Scientist: The target is a bacterial nucleoid DNA-binding protein, with this sequence: MNKGELVDQVAKMATVTKKQADAVITATFETIMEAVSEGDKVTLVGFGSFESRERKAREGRNPKTGEKMDIPATKVPAFSAGKQFREKVAPPKDE

The starting minibinder, our first baseline, is: MTEEEIRGLSKKERKRLYRKTVFRLLQLLTGIVSIGADEAKGKKLSEKEKKFLEEATKEAQENLELFAKLREVAAQQ

In silico complex, binder last:
């Protein structure tokens, strides 16, 4: 499924125009990326959350020279799936 | 809110309003789709769910109009 196919399905499901669905979908992802880059956590109930996570500074080796080098702390984007999403992918067993 | 009122906001205020509008639309449209999917499966909607659909659809249309105005003003800058 590509973005155009997603837009078409969302427009039908939400009873909005394709132009409206495209604009809202695009703005949603841009807004999430911007907010997360600023250190905000974006939580979508029933889906999951987006946040920035810090990886600690550590010592490493220069792959070209073998010399010790400091690897500075860095930030990475992360997604954490919520319970409803996890269970849709892997349904609970019957009891 | 009109385009003129939006132009009177600071850049920071417009950014905050834009984010609020986008997230509100996401909340409203997700709820509308969820209830619509249940109805398509044959569930009869409660009076509470019918009330939600009516109100959420109206608010979603209002927010779609505001969203379009926010984008129009941003394109002029």

All structures and binding outcomes here come from computer modelling, not measurement.

Should the binder mutations F23L and F67I, made together, be avoided?

Colleague: Yes, predicted binding drops sharply. F23, on the binder's second helix, rests against target T31 and V42, while F67, on its third, covers target A23, V24 and A27. The mutant has no reliable placement. Smaller side chains may leave these surfaces underfilled, but neither mutation can be blamed individually.

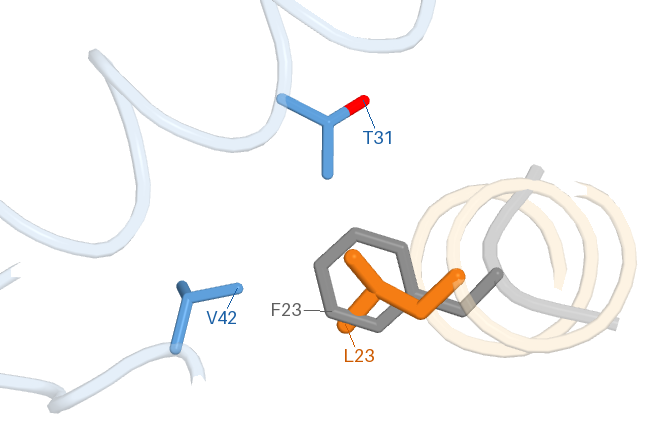
F23L near target T31 and V42, with the old side chain gray, the new one orange and target residues blue. These views use one predicted model apiece and draw its polar contacts as dashes; only those that persist from model to model count as bonds in the text.

Scientist: How would you describe the impact of V22R?

Colleague: Strongly negative, most likely. V22, on the binder's second helix, sits against target A27, and with arginine the model cannot settle on a bound arrangement. A long, charged side chain probably suits that small nonpolar spot poorly.

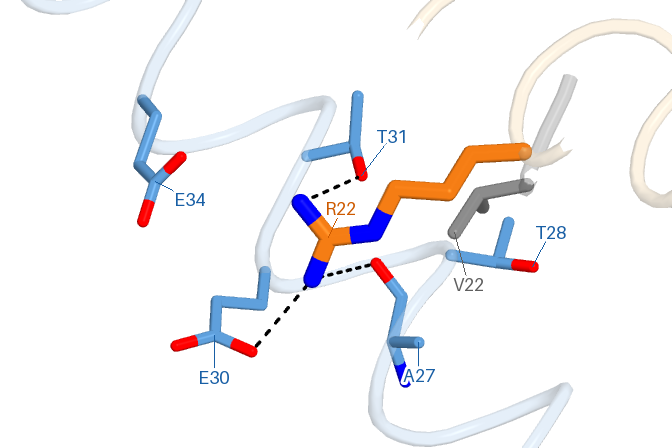
V22R with target A27, T28, E30, T31 and E34.

Scientist: Where does G36R rank against the baseline?

Colleague: Above it in predicted binding, so it becomes the baseline. G36, further along the same helix, has no consistent target contact. Arginine reaches a target loop and hydrogen-bonds to T15, which plausibly explains the gain.

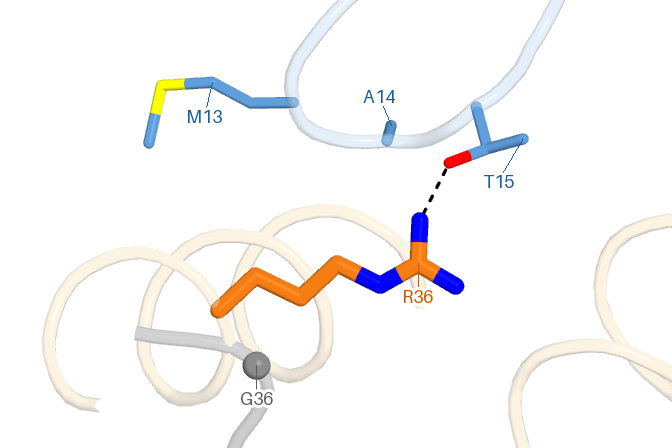
G36R with target M13, A14 and T15.

Scientist: True or false: R36Q weakens binding.

Colleague: True, it is predicted to be weaker. The hydrogen bond to target T15 goes, and glutamine only grazes target M13, A14 and T15. It can form hydrogen bonds too, but may be too short here.

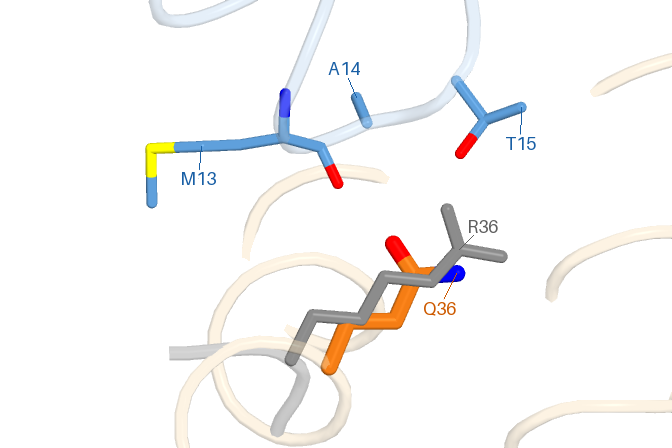
R36Q with target M13, A14 and T15.

Scientist: Should R36V be avoided?

Colleague: Yes, modelled binding falls steeply, and no dependable complex emerges. Valine's side chain cannot replace arginine's hydrogen bond to target T15. Glycine lacked that bond too, so valine's branching close to the backbone may be an added liability.

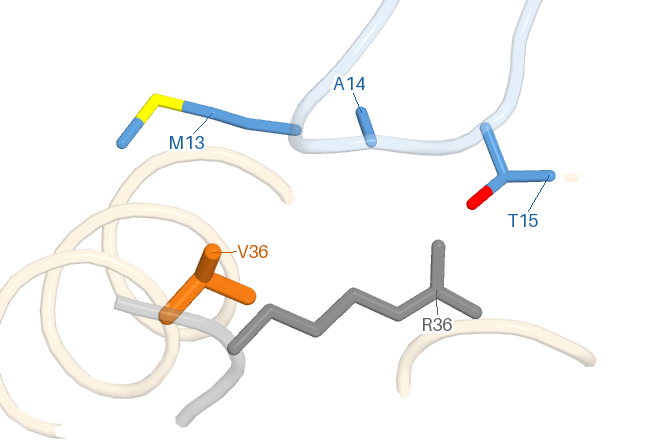
R36V with target M13, A14 and T15.

Scientist: What is the impact of L25R together with F67E?

Colleague: Very negative, in all likelihood. Binder L25, on the second helix, leans on target V24, and binder F67 covers target A23, V24 and A27. The mutant's placement is uncertain. Both mutations bring charge to a nonpolar patch, where shedding water is probably costly, though their effects cannot be separated.

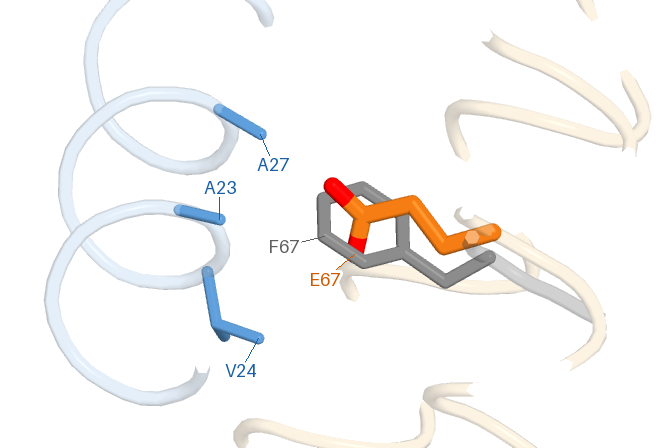
F67E, laid onto the earlier design's pose, with target A23, V24 and A27.

Scientist: How does L25Q rank?

Colleague: Far below the baseline, by prediction. Glutamine still lies against target V24. Elsewhere, binder V22 gains contact with target T28, while binder V33 loses target A14. Keeping the contact seems insufficient when a polar amide replaces leucine against a greasy neighbour.

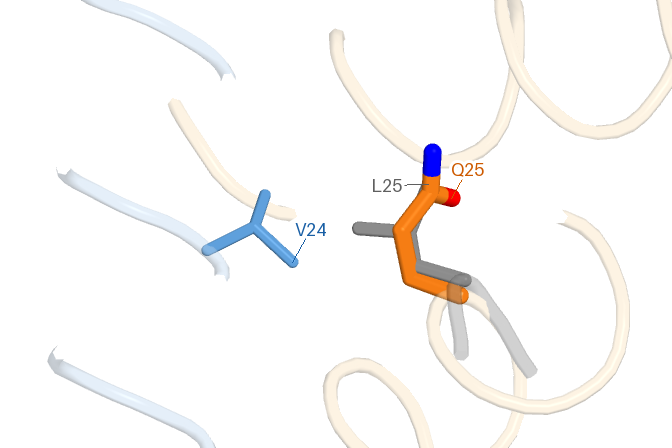
L25Q beside target V24.

Scientist: True or false: Y18A makes a weaker binder.

Colleague: True, much weaker in the model. Y18, on the binder's second helix, only brushes target A27 and T31, and alanine makes no lasting contact. Binder L25 and F67 also lose target V24, and binder L26 loses target L44. The ring may help seat the wider interface.

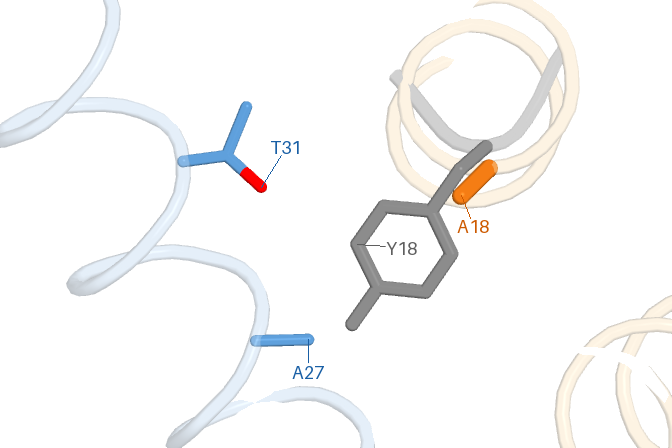
Y18A with target A27 and T31.

Scientist: Should K15N combined with R36W be avoided?

Colleague: Yes, expected binding drops heavily. In the baseline, K15 on the binder's second helix forms salt bridges with target E34 and E38, and binder R36 bonds to target T15. The mutant cannot be placed with confidence. Losing the charge pairing, adding a bulky ring, or both could be responsible.

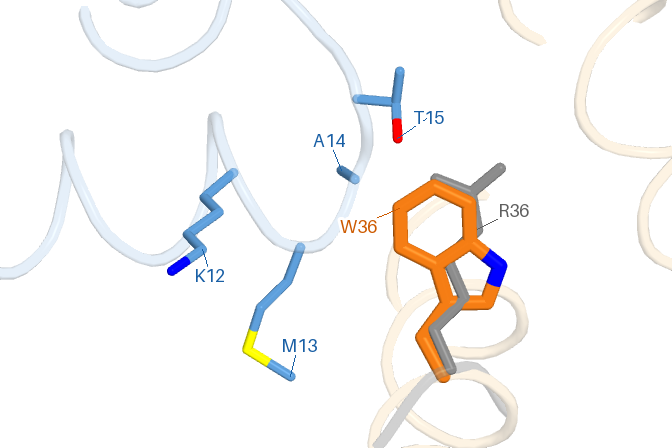
R36W, laid onto the earlier design's pose, with target K12, M13, A14 and T15.

Scientist: How would you describe the effect of R19F?

Colleague: Severely negative, most likely. R19, on the binder's second helix, lies along target T31, E34 and A35 and forms salt bridges with target E34 and E38. Phenylalanine offers bulk without charge, probably a poor match for this acidic stretch of helix, and no convincing complex results.

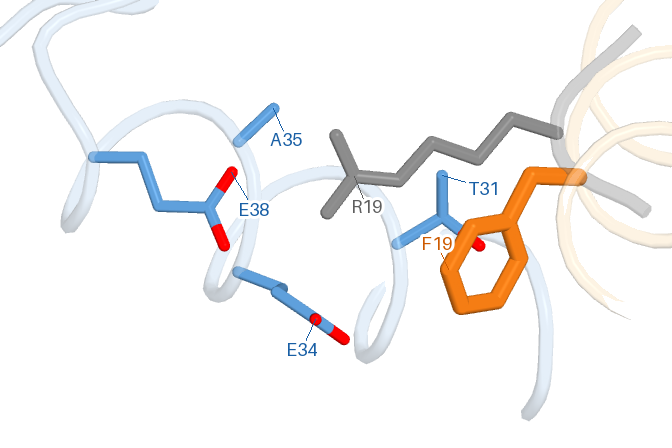
R19F with target T31, E34, A35 and E38.

Scientist: Where does Y18K rank?

Colleague: Far below the baseline in predicted binding. Tyrosine skims target A27 and T31, whereas lysine skims only T31, and binder F23 loses target L44. Taken with alanine, this suggests that a flexible chain is no substitute for the broad ring.

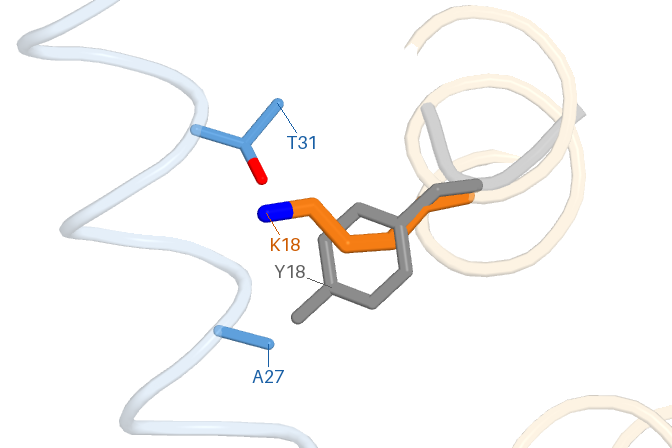
Y18K with target A27 and T31.

Scientist: True or false: F23L on its own weakens binding.

Colleague: False; predicted binding hardly shifts, and the baseline stays. Here binder F23 rests on L44 in a target strand, which leucine only just reaches. That contact seems to tolerate loosening. This casts suspicion on F67I in the earlier pair, though the baseline has changed since.

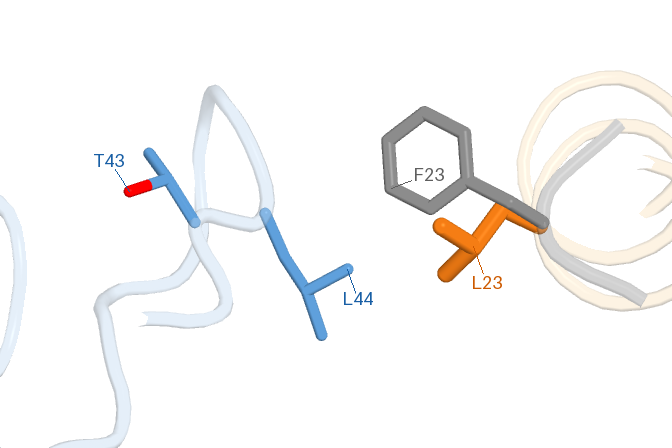
F23L with target T43 and L44.

Scientist: Should I32L be avoided?

Colleague: No, it boosts predicted binding and is carried forward. I32, on the binder's second helix, makes only glancing contact with target M13 and A14. Leucine settles against A14, and binder L29 gains contact with target A14 and V24. Moving the branch further from the backbone apparently gives a snugger fit.

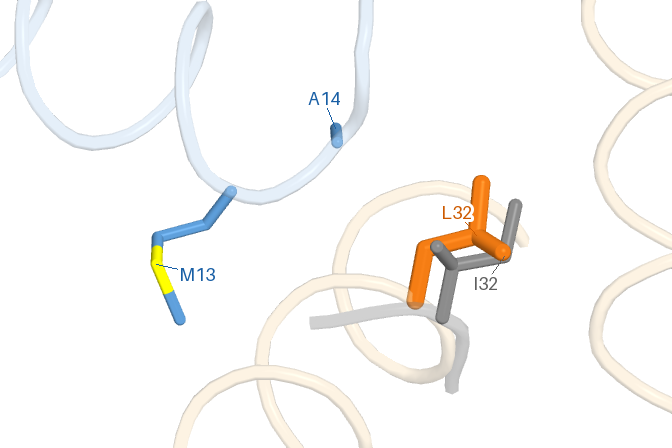
I32L with target M13 and A14.

Scientist: What is the impact of R19F on this new baseline?

Colleague: Strongly negative again, the model suggests. Phenylalanine keeps contact with target T31 but loses target A35 and the salt bridges to target E34 and E38. Binder K15 gains a bridge to E34, apparently too little to compensate, and binder L29 loses target V24.

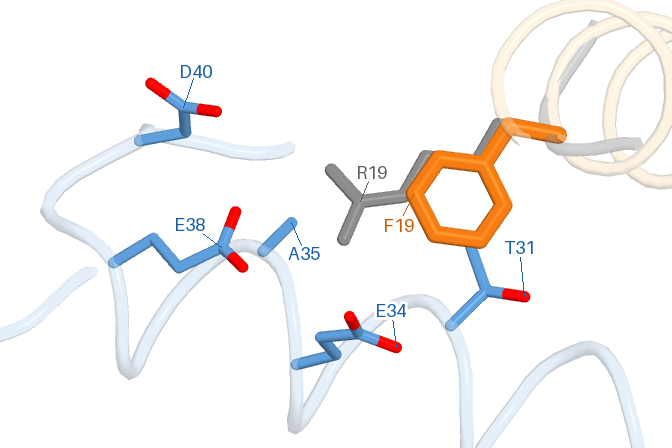
R19F with target T31, E34, A35, E38 and D40.

Scientist: How should V22I be ranked?

Colleague: Below the baseline, as computed. Isoleucine touches target A27 just as valine does, but binder L29 loses target V24. The extra carbon may nudge the helices apart. Arginine also fared badly here, which fits a site with little spare room.

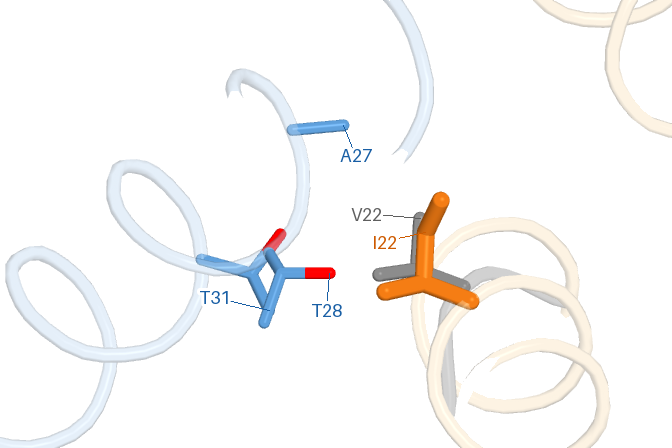
V22I with target A27, T28 and T31.

Scientist: True or false: R36W alone weakens binding.

Colleague: True, it is predicted to be far weaker. In this baseline, binder R36 lies against target M13, and with tryptophan no trustworthy placement is found. Along with glutamine and valine, this suggests the site prefers arginine's long, flexible, charged side chain.

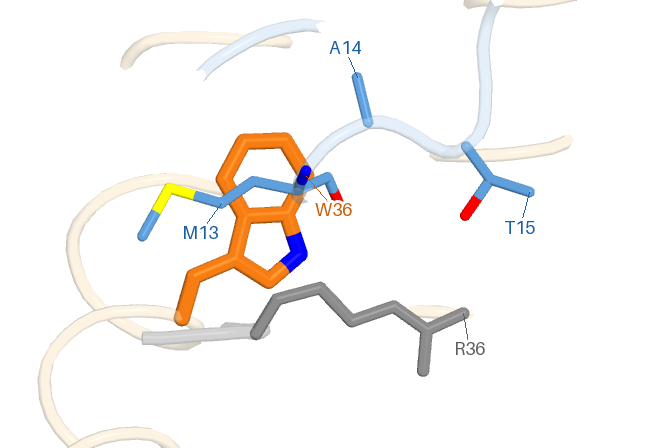
R36W with target M13, A14 and T15.

Scientist: Should Y18R together with R36K be avoided?

Colleague: Yes, modelled binding drops sharply. Binder Y18 lightly touches target A27 and T31, and binder R36 rests on target M13, but the mutant's position is unresolved. Earlier replacements of Y18 were damaging by themselves, so this cannot tell us whether lysine can stand in for R36.

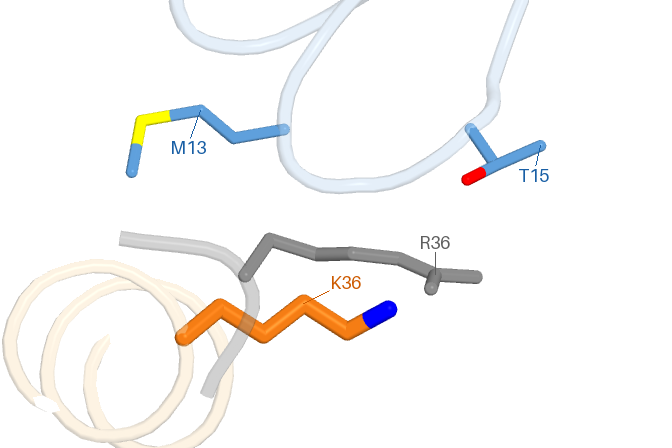
R36K with target M13 and T15.

Scientist: How would you describe the impact of Q27M with A40E?

Colleague: Positive, most likely, and both join the baseline. Both sit on the binder's second helix, and position 27 has no regular target contact before or after. At 40, glutamate reaches target M13, which alanine did not, while binder L64 loses target V16. The added reach may help, or methionine may stabilize the binder itself; neither can take sole credit.

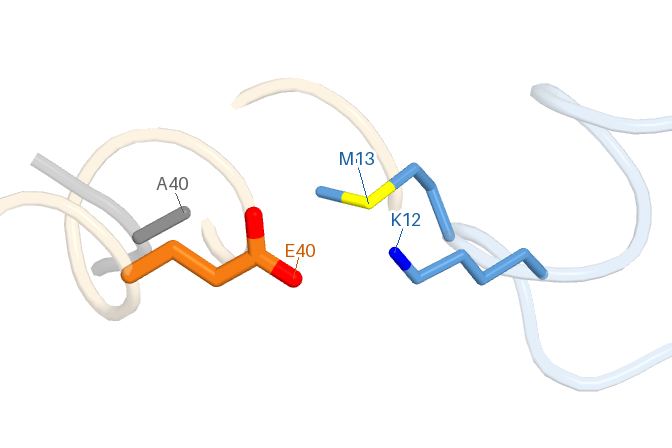
A40E with target K12 and M13.

Scientist: Where does S34R rank?

Colleague: Level with the baseline in predicted binding, so it is not kept. Neither serine nor arginine holds a target contact from this spot on the binder's second helix. Binder L64 regains target V16 while binder V33 loses target A14, changes that may offset each other.

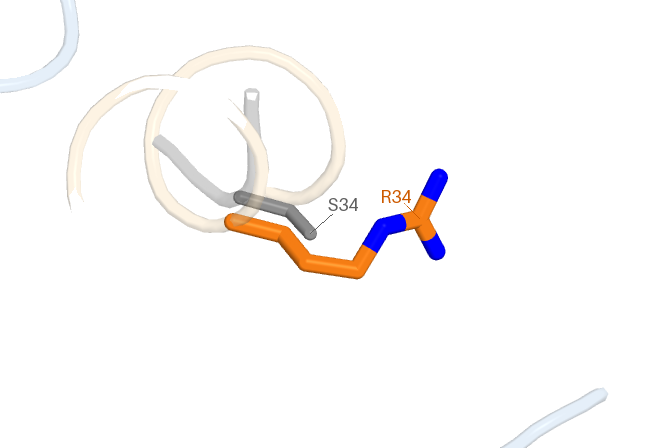
S34R, with no target residue close enough to be drawn.

Scientist: Which design is best overall?

Colleague: The one carrying G36R, I32L, Q27M and A40E. It has a confidently modelled interface and is predicted to bind far better than the start. Its sequence is: MTEEEIRGLSKKERKRLYRKTVFRLLMLLTGLVSIRADEEKGKKLSEKEKKFLEEATKEAQENLELFAKLREVAAQQ

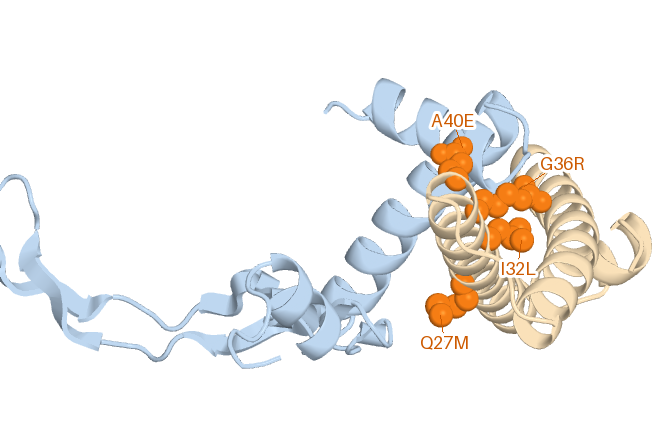
The final complex, with the target pale blue, the binder pale orange and side chains that differ from the start as orange spheres.

Scientist: So what does this target want from a binder?

Colleague: The predictions favor a closely fitted nonpolar face with charged ends. In the middle, binder V22, L25, L26, L29 and F67 cover the target helix around V24, A27 and T28, with binder L64 against target Q20. Position 22 does best with compact valine, and 25 with nonpolar leucine. Binder F23 meets target T31, I32 and V42, though leucine was tolerated there. Binder Y18 appears to need its ring despite little direct contact.

At one end, the predictions favor positive charge, especially binder R19 alongside K15, facing target E34 and E38. At the other, around target M13 and A14, they favor leucine at binder position 32 beside V33, and arginine at 36. Binder E40 also reaches that patch, but its benefit is seen only together with M27.

They argue against polar or charged groups in the nonpolar middle, extra bulk at 22, replacing Y18, removing the charge at 19, and glutamine, valine or tryptophan at 36.